The target is the endoribonuclease YbeY from Aphanocapsa feldmannii.

Target sequence: MELAFCLQVAPTAPLSLPWSEAQLQKLLQLWLRSLQQHLPDARRRRNYAVSLRVVGDADIAALNREWRQRSGATDVLAFAALDDPMPWPAELAREPLDLGDMVISLETAARQARQQGWGLDQEFAWLLAHGLLHLLGWDHPDEEALGEMLSHQQGLLEMAGVVHRDEPGKVWAPEQLPLEQSCPDGHGAS

Starting minibinder: MRSINKFLFELLFRYGISIRLYYFLKRLLRSISRLSADEVFRLMAQFHRRYGPSRRDWRIFARIVAKYARRYYDRDDVRELRRRLDELA

This is the structural model for those sequences.
């Protein structure tokens, strides 16, 4: 299974990424390989594409203001691509399935890492896993759905070895994940 | 391709084009060098019929496609493609 990963870091992001582009690609590929068996047949492919944009608070606030009637404030936005049934020529069917775009604020991630008492690398990985689950069609409209999503998310972090906490048993979930309402054109994280 | 993705994302973010149009255009432009002008028109016409994009969005869309088509098709093919797309608006 192959992943076409596009990373863009906005000039307004004032902090260094805690992971290299190569590390992020390997992490996302590992996670997709694990999650693939839980996807509908139409979404099980040999090749995927995903885009990540790392921004500062000003940029994500502008995005959130445009979309806030959907879900309110969030530290990661996900714009899922998965529902276009256009009749592309057969020779293009081997192209990667575009899962969509994720946007993470590095400034917000740094604040949340401090509040949670763990590293920026751990918080960034958490947000990335959360965004990926949204791109793949997971959602949290109620407590049961949220619990299922967080369980997958915990498994992704453990599988990748991103579980470096001094406090065993502390749940990886941010306490302020709101229950999500439907997005008009895609998935939102709130 | 990275500059194209950034530009298209700015259209989604700043000008509010539909997410459906954004992802269709993203895939179309990534594939345009492997499509004929007729295949491009057929796909765009099917998108137009299926989803009925606004006149504003369609004009932006047709202009962008014609601009990138100039890299891969001869002048007459680009002119004809643009003319056919404008007729759908």
């Amino acid at each position: 299974m192959e992943l076409a990963f596009c990373l863009q870091v906005a000039p307004t992001a004032p902090l260094s990424l805690p992971w290299s582009e190569a590390q992020l690609q390997k992490l996302l590929q590992l996670w997709l390989r694990s999650l693939q068996q839980h996807l509908p047949d139409a979404r099980r492919r040999r090749n995927y594409a995903v885009s990540l944009r790392v921004v500062g608070d000003a940029d994500i606030a502008a995005l959130n203001r445009e979309w806030r009637q959907r879900s309110g404030a969030t530290d990661v936005l996900a714009f899922a691509a998965l529902d276009d049934p256009m009749p592309w020529p057969a020779e293009l069917a081997r192209e990667p399935l575009d899962l969509g775009d994720m946007v993470i604020s590095l400034e917000t991630a740094a604040r949340q890492a401090r509040q949670q008492g763990w590293g920026l690398d751990q918080e960034f990985a958490w947000l990335l896993a959360h965004g990926l689950l949204h791109l793949l069609g997971w959602d949290h409209p109620d407590e049961e759905a949220l619990g299922e999503m967080l369980s997958h998310q915990q498994g992704l972090l453990e599988m990748a070895g991103v579980v470096h906490r001094d406090e065993p048993g502390k749940v990886w979930a941010p306490e302020q994940l709101p229950l999500e309402q439907s997005c008009p054109d895609g998935h939102g994280a709130s | 391709m990275r500059s194209i993705n950034k530009f298209l994302f700015e259209l989604l973010f700043r000008y509010g084009i539909s997410i459906r149009l954004y992802y269709f255009l993203k895939r179309l432009l990534r594939s345009i060098s492997r499509l004929s002008a007729d295949e491009v028109f057929r796909l765009m016409a099917q998108f137009h019929r299926r989803y009925g994009p606004s006149r504003r969005d369609w004009r932006i869309f047709a202009r962008i496609v014609a601009k990138y088509a100039r890299r891969y098709y001869d002048r007459d093919d680009v002119r004809e493609l643009r003319r056919r797309l404008d007729e759908l608006a």

Nothing here was measured in a lab: every structure and every outcome is a computed prediction.

## Variant 1: positions 1, 13 and 53

What does M1→R + F13→M + P53→V do to the starting design? The binder's F13, in helix 1, rests against target A62 and L63, while its loop residues M1 and P53 make no lasting contact.

Prediction: The variant ranks better and becomes the parent, the design that the next mutations build on. M13 keeps L63 and trades A62 for target D59, and binder N5 now packs on target C6 and hydrogen-bonds to S51 and the R53 side chain. Flexible methionine may fit this edge better than a ring, though the other two mutations could contribute indirectly.

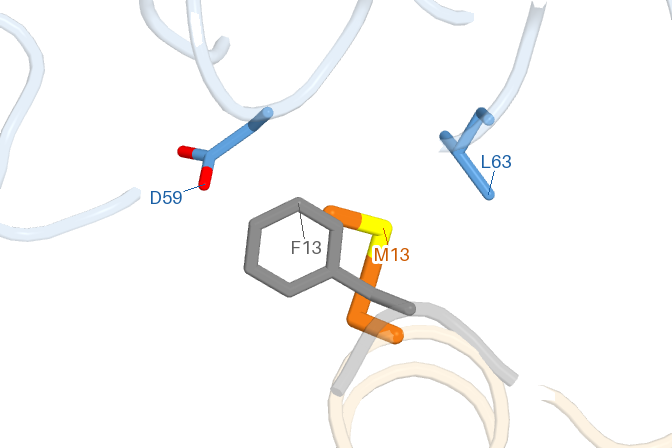
F13→M near target D59 and L63, with the old binder overlaid on the new pose, the old side chain gray, the new one orange and target residues blue. Each close-up shows one of several predicted models, with close polar atoms joined by dashes; the description keeps to bonds found in a majority of the models.

## Variant 2: positions 23 and 26

How does Y23→F + K26→R fare in helix 2? Y23 packs on target F79, A81 and G100 and hydrogen-bonds to F79 and D101. K26 forms salt bridges with target D98 and D101 and a hydrogen bond with S51.

Prediction: A gain, and both mutations carry forward. F23 gives up the hydrogen bonds but adds target A80, while R26 keeps both salt bridges. Position 23 may favor a nonpolar side chain, or arginine's broad charged tip may suit the two aspartates.

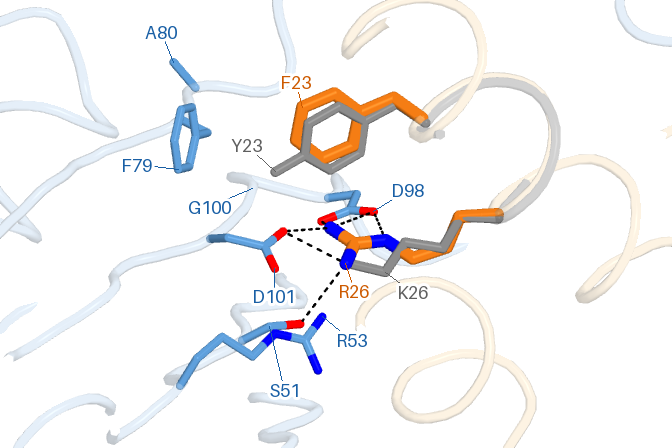
Y23→F and K26→R with target S51, R53, F79, A80, D98, G100 and D101.

## Variant 3: positions 12 and 18

What happens around target W67 with L12→F + S18→A? L12, in helix 1, packs against that tryptophan, and loop residue S18 only grazes it.

Prediction: This ranks far worse than the parent. F12 reaches both W67 and target F79, but A18 loses contact, and binder N5 swaps its contacts for a backbone hydrogen bond to target R53. The bulkier ring may push helix 1 out of place, or the loop may miss its serine.

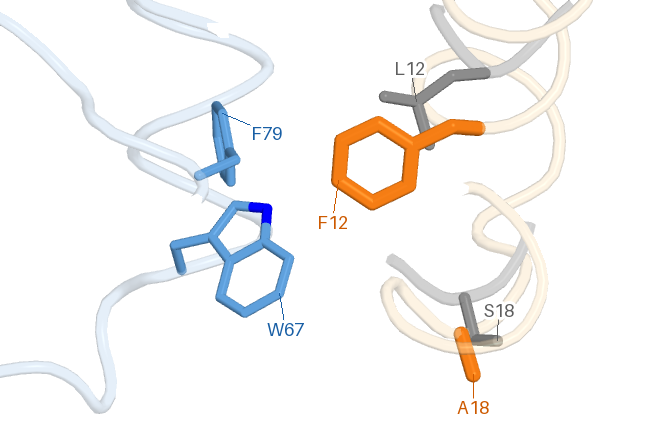
L12→F and S18→A beside target W67 and F79.

## Variant 4: positions 17 and 71

Does I17→L + R71→E matter? I17 sits in a loop and brushes target W67, while R71, in helix 4, is off the interface.

Prediction: The ranking holds about steady, so the parent stays. L17 makes the same glancing contact and E71 makes none. Binder R34 loses its salt bridge to target E95, apparently at little cost.

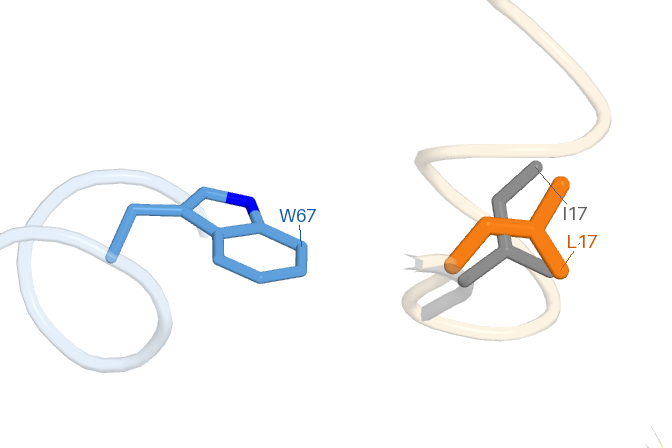
I17→L next to target W67.

## Variant 5: positions 47, 50 and 51

What comes of F47→D + R50→L + Y51→F in helix 3? All three face a target loop: F47 packs on M86, R50 on P85, and Y51 lightly touches both.

Prediction: A large loss. F51 packs on M86, but D47 and L50 make no stable contact, and binder N5 loses its hold too. Putting a short, charged aspartate where a ring covered methionine is a plausible cause, though it is not tested alone.

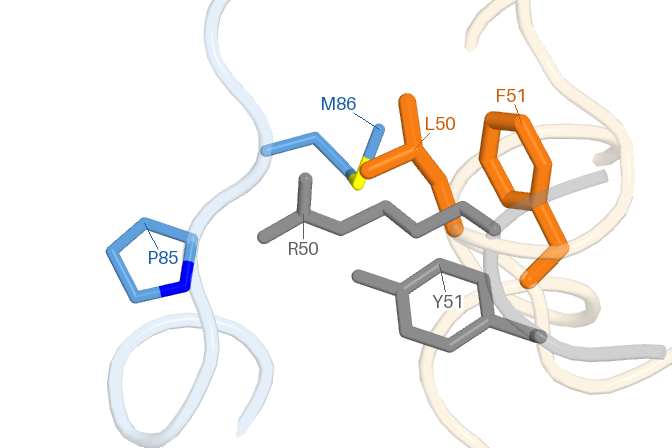
Y51→F and R50→L with target P85 and M86.

## Variant 6: positions 28, 34 and 35

How does the binder respond to L28→Y + R34→N + L35→R? L28, in helix 2, packs on target W88. In the following loop, R34 lies against target L92 and pairs with E95, and L35 meets P89.

Prediction: The variant ranks far worse, with no reliable binding arrangement from which to read contacts. Leucines suit nonpolar tryptophan and proline surfaces, so larger, more polar replacements may spoil the fit.

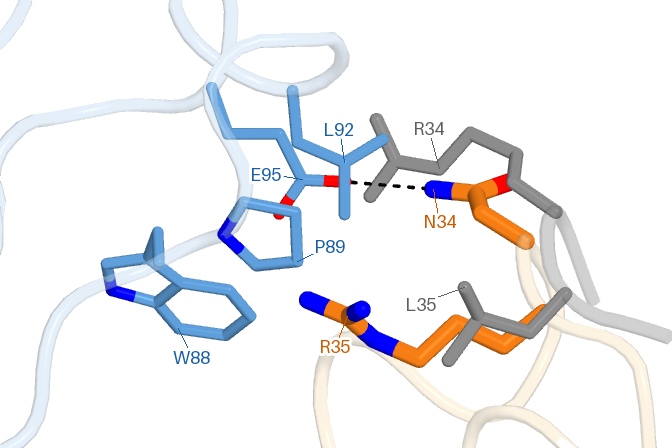
L35→R and R34→N with target W88, P89, L92 and E95.

## Variant 7: positions 9 and 16

What is the effect of F9→Y + G16→V? F9, in helix 1, lies on the target's strand residues R53 and V103, and G16, in a loop, skims W67.

Prediction: Here the loss is large. Y9 keeps R53 but leaves V103, V16 makes no contact, and N5's contacts disappear, although binder I19 picks up target L63 and E66. The added hydroxyl may sit poorly in a nonpolar spot, or valine may strain a turn that needs glycine's flexibility.

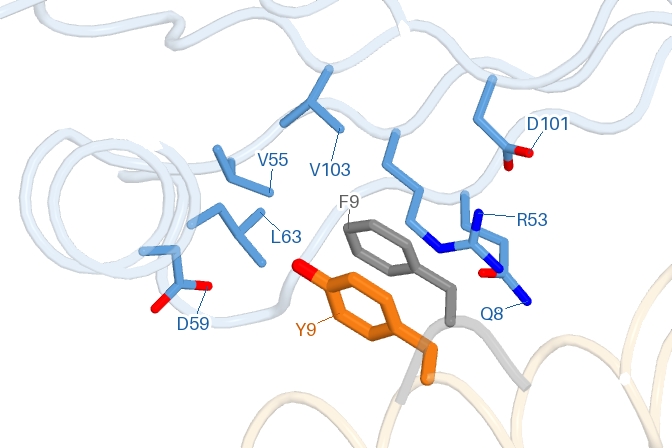
F9→Y among target Q8, R53, V55, D59, L63, D101 and V103.

## Variant 8: positions 9 and 23

What about F9→W + F23→I? In the parent, F9 touches target R53 and V103, and F23 lies along F79, A80, A81 and G100.

Prediction: This pair ranks better and makes the new parent. W9 keeps both contacts and adds target Q8, L63 and F79, while I23 sits against W67 and F79. Binder I19 also packs on target L63 and E66, with a backbone hydrogen bond to E66. The broader ring and the smaller branched side chain may together fill this largely hydrophobic surface more snugly.

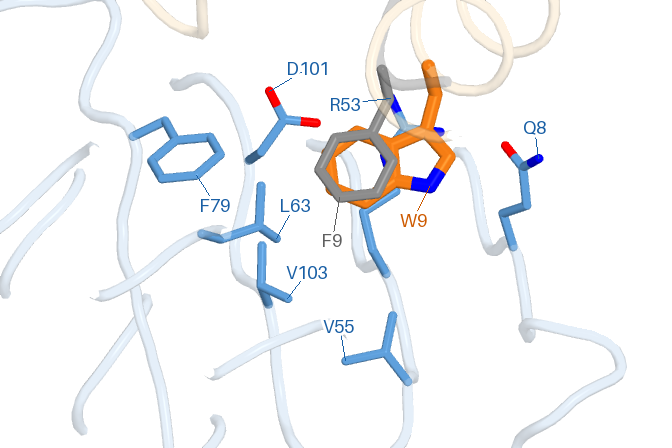
F9→W among target Q8, R53, V55, L63, F79, D101 and V103.

## Variant 9: positions 31 and 76

Does S31→N + D76→E shift anything? S31, in helix 2, touches target L92 and hydrogen-bonds to E95. D76, in helix 5, is off the interface.

Prediction: Little changes, and neither mutation is kept. N31 retains L92 without the hydrogen bond, and E76 remains out of contact. That bond to E95 looks dispensable.

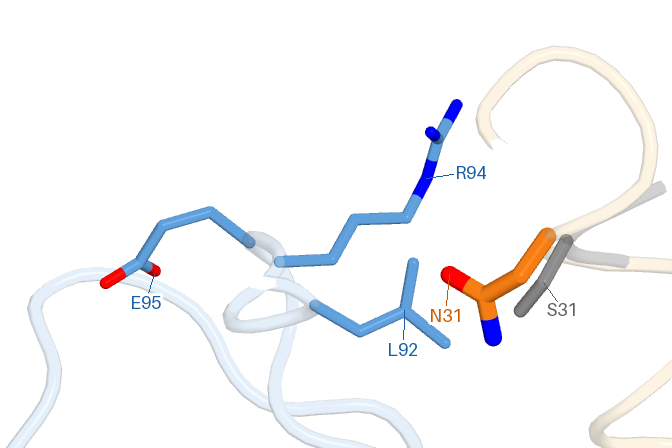
S31→N near target L92, R94 and E95.

## Variant 10: positions 23 and 50

Where does I23→F + R50→K land? I23 contacts target W67 and F79, and R50, in helix 3, leans on P85.

Prediction: It ranks worse and is dropped. K50 still meets P85, but F23 returns to target F79, A80, A81 and G100, leaving W67, and binder I19 loses L63 and E66. This suggests that isoleucine lets helix 2 settle better against the target's helix, at least with W9 present.

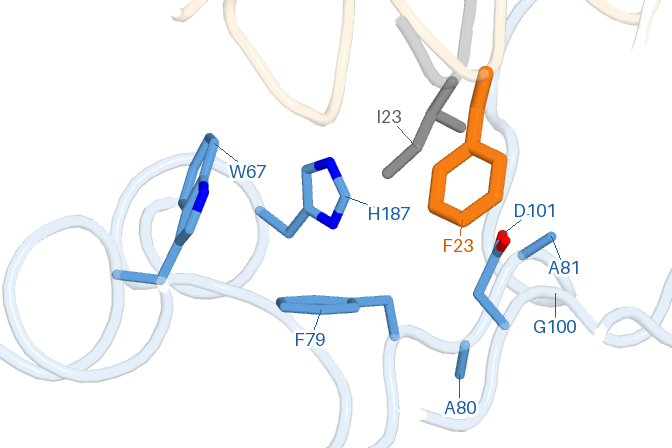
I23→F with target W67, F79, A80, A81, G100, D101 and H187.

## Variant 11: positions 10 and 34

What follows from E10→N + R34→N? E10, in helix 1, hydrogen-bonds to target Q8. R34 touches target E91 and L92 and forms a salt bridge with E95, but sits near positively charged R94.

Prediction: A tie with the parent, which stays. N10 preserves the Q8 bond, while N34 has only a hydrogen bond to R94. Relieving repulsion may offset the lost salt bridge. The result also points toward L28→Y or L35→R as the trouble in variant 6.

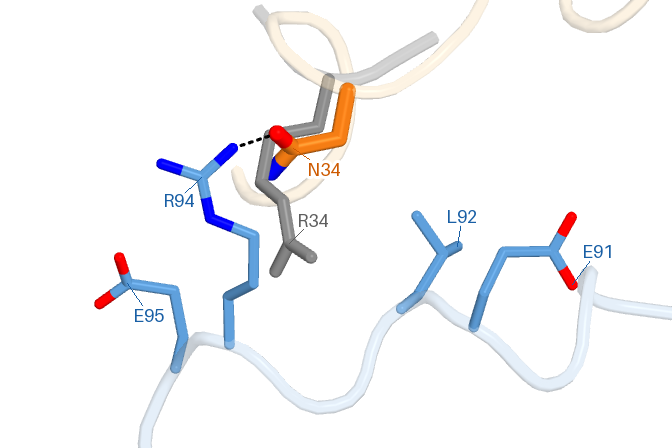
R34→N with target E91, L92, R94 and E95.

## Variant 12: positions 6 and 30

How does K6→E + R30→W compare? K6, in helix 1, packs on target C6 and Q8, and R30, in helix 2, only brushes E95, P96 and D98.

Prediction: There is no clear gain or loss, so neither is adopted. E6 just grazes Q8, while W30 packs on P96. Either both positions are tolerant or their effects cancel.

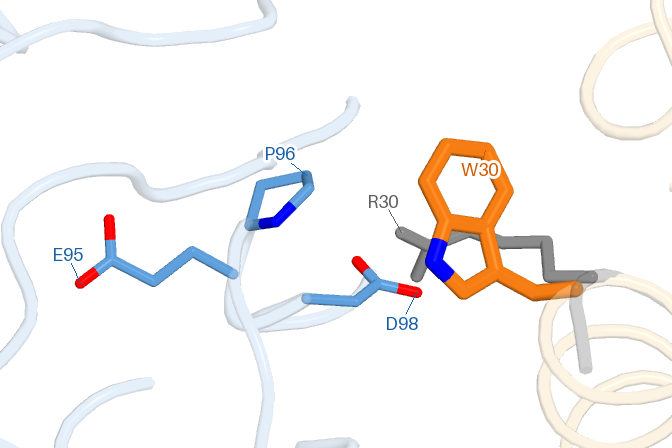
R30→W beside target E95, P96 and D98.

## Variant 13: positions 5 and 34

What does N5→S + R34→N bring? N5, in helix 1, packs on target C6 and hydrogen-bonds to S51 and R53. R34 again starts against target E91, L92 and E95.

Prediction: The ranking is much the same, leaving the parent in place. S5 loses C6 but keeps both hydrogen bonds, and N34 only skims L92. A small polar side chain seems sufficient at position 5.

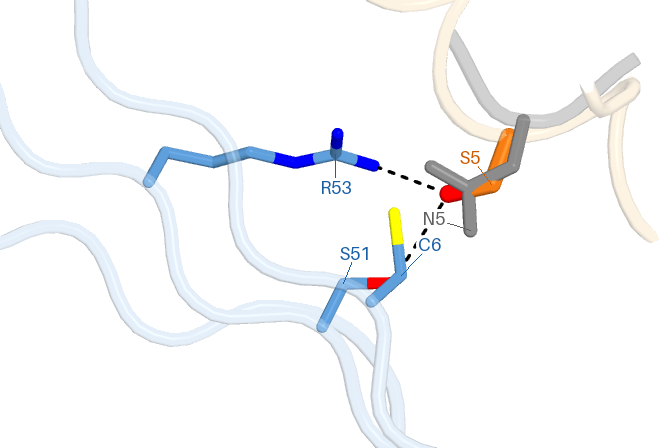
N5→S with target C6, S51 and R53.

## Variant 14: positions 27, 31 and 46

Does R27→K + S31→N + Q46→F make a difference? R27, in helix 2, pairs with target D84 and lies on W88. S31 meets target L92 and E95, and Q46, in helix 3, packs on P87.

Prediction: The variant is about level and is not carried forward. K27 keeps only W88 and N31 only L92, while F46 adds target M86. Extra packing may balance the lost polar contacts, or none may matter much.

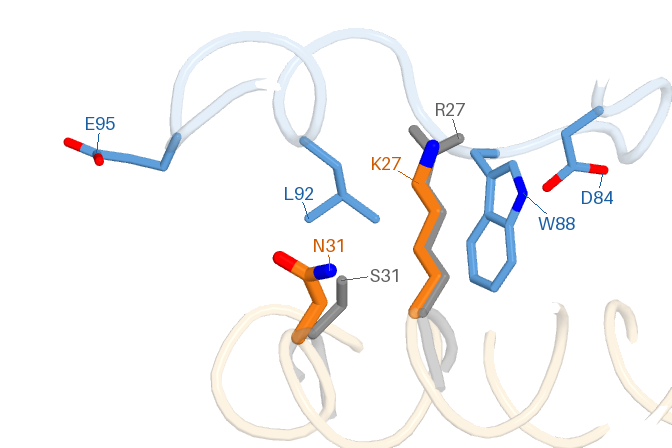
R27→K and S31→N with target D84, W88, L92 and E95.

## Variant 15: positions 27 and 50

What if two arginines become lysines, R27→K + R50→K? R27 contacts target D84 and W88, and R50 rests on P85.

Prediction: No real change, and the parent stands. Both lysines keep the packing, so the lost D84 salt bridge appears optional. Tolerance of K50 here also makes I23→F the likelier cause of variant 10's loss.

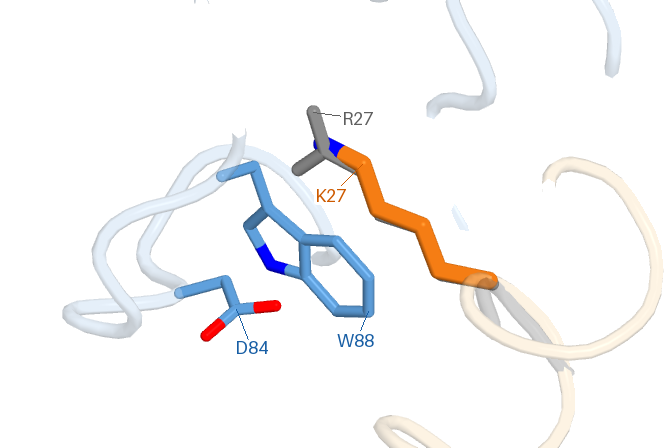
R27→K near target D84 and W88.

## What the target wants

The best design overall is variant 8, which ranks far better than the start and has a confidently predicted interface. It carries M1→R + F9→W + F13→M + Y23→I + K26→R + P53→V.

Final sequence: RRSINKFLWELLMRYGISIRLYIFLRRLLRSISRLSADEVFRLMAQFHRRYGVSRRDWRIFARIVAKYARRYYDRDDVRELRRRLDELA

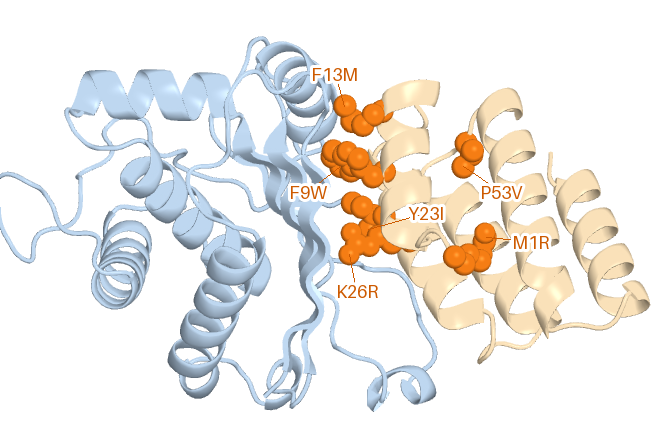
The final complex, with the target pale blue, the binder pale orange and side chains that differ from the start as orange spheres.

The predictions favor a fitted hydrophobic center: tryptophan at binder position 9, methionine at 13 and isoleucines at 19 and 23, together covering target L63, W67, F79 and V103. Since mutations came in groups, individual credit remains an inference.

Beside that center, they favor asparagine or serine at binder position 5, hydrogen-bonding to target S51 and R53, along with Y22 bonded to D101 and a positive R26 facing D98 and D101. The target's stretch from M86 to P89 appears to want nonpolar cover, supplied by binder F24, L28, L35, L43 and F47. Polar contacts from binder positions 27, 31 and 34 look negotiable.

The changes to avoid, each seen only within a combination with a large predicted loss, include tyrosine at 9 or 28, phenylalanine at 12, valine at 16, and charge at 35 or 47. With W9 in place, the predictions also favor keeping isoleucine over phenylalanine at 23.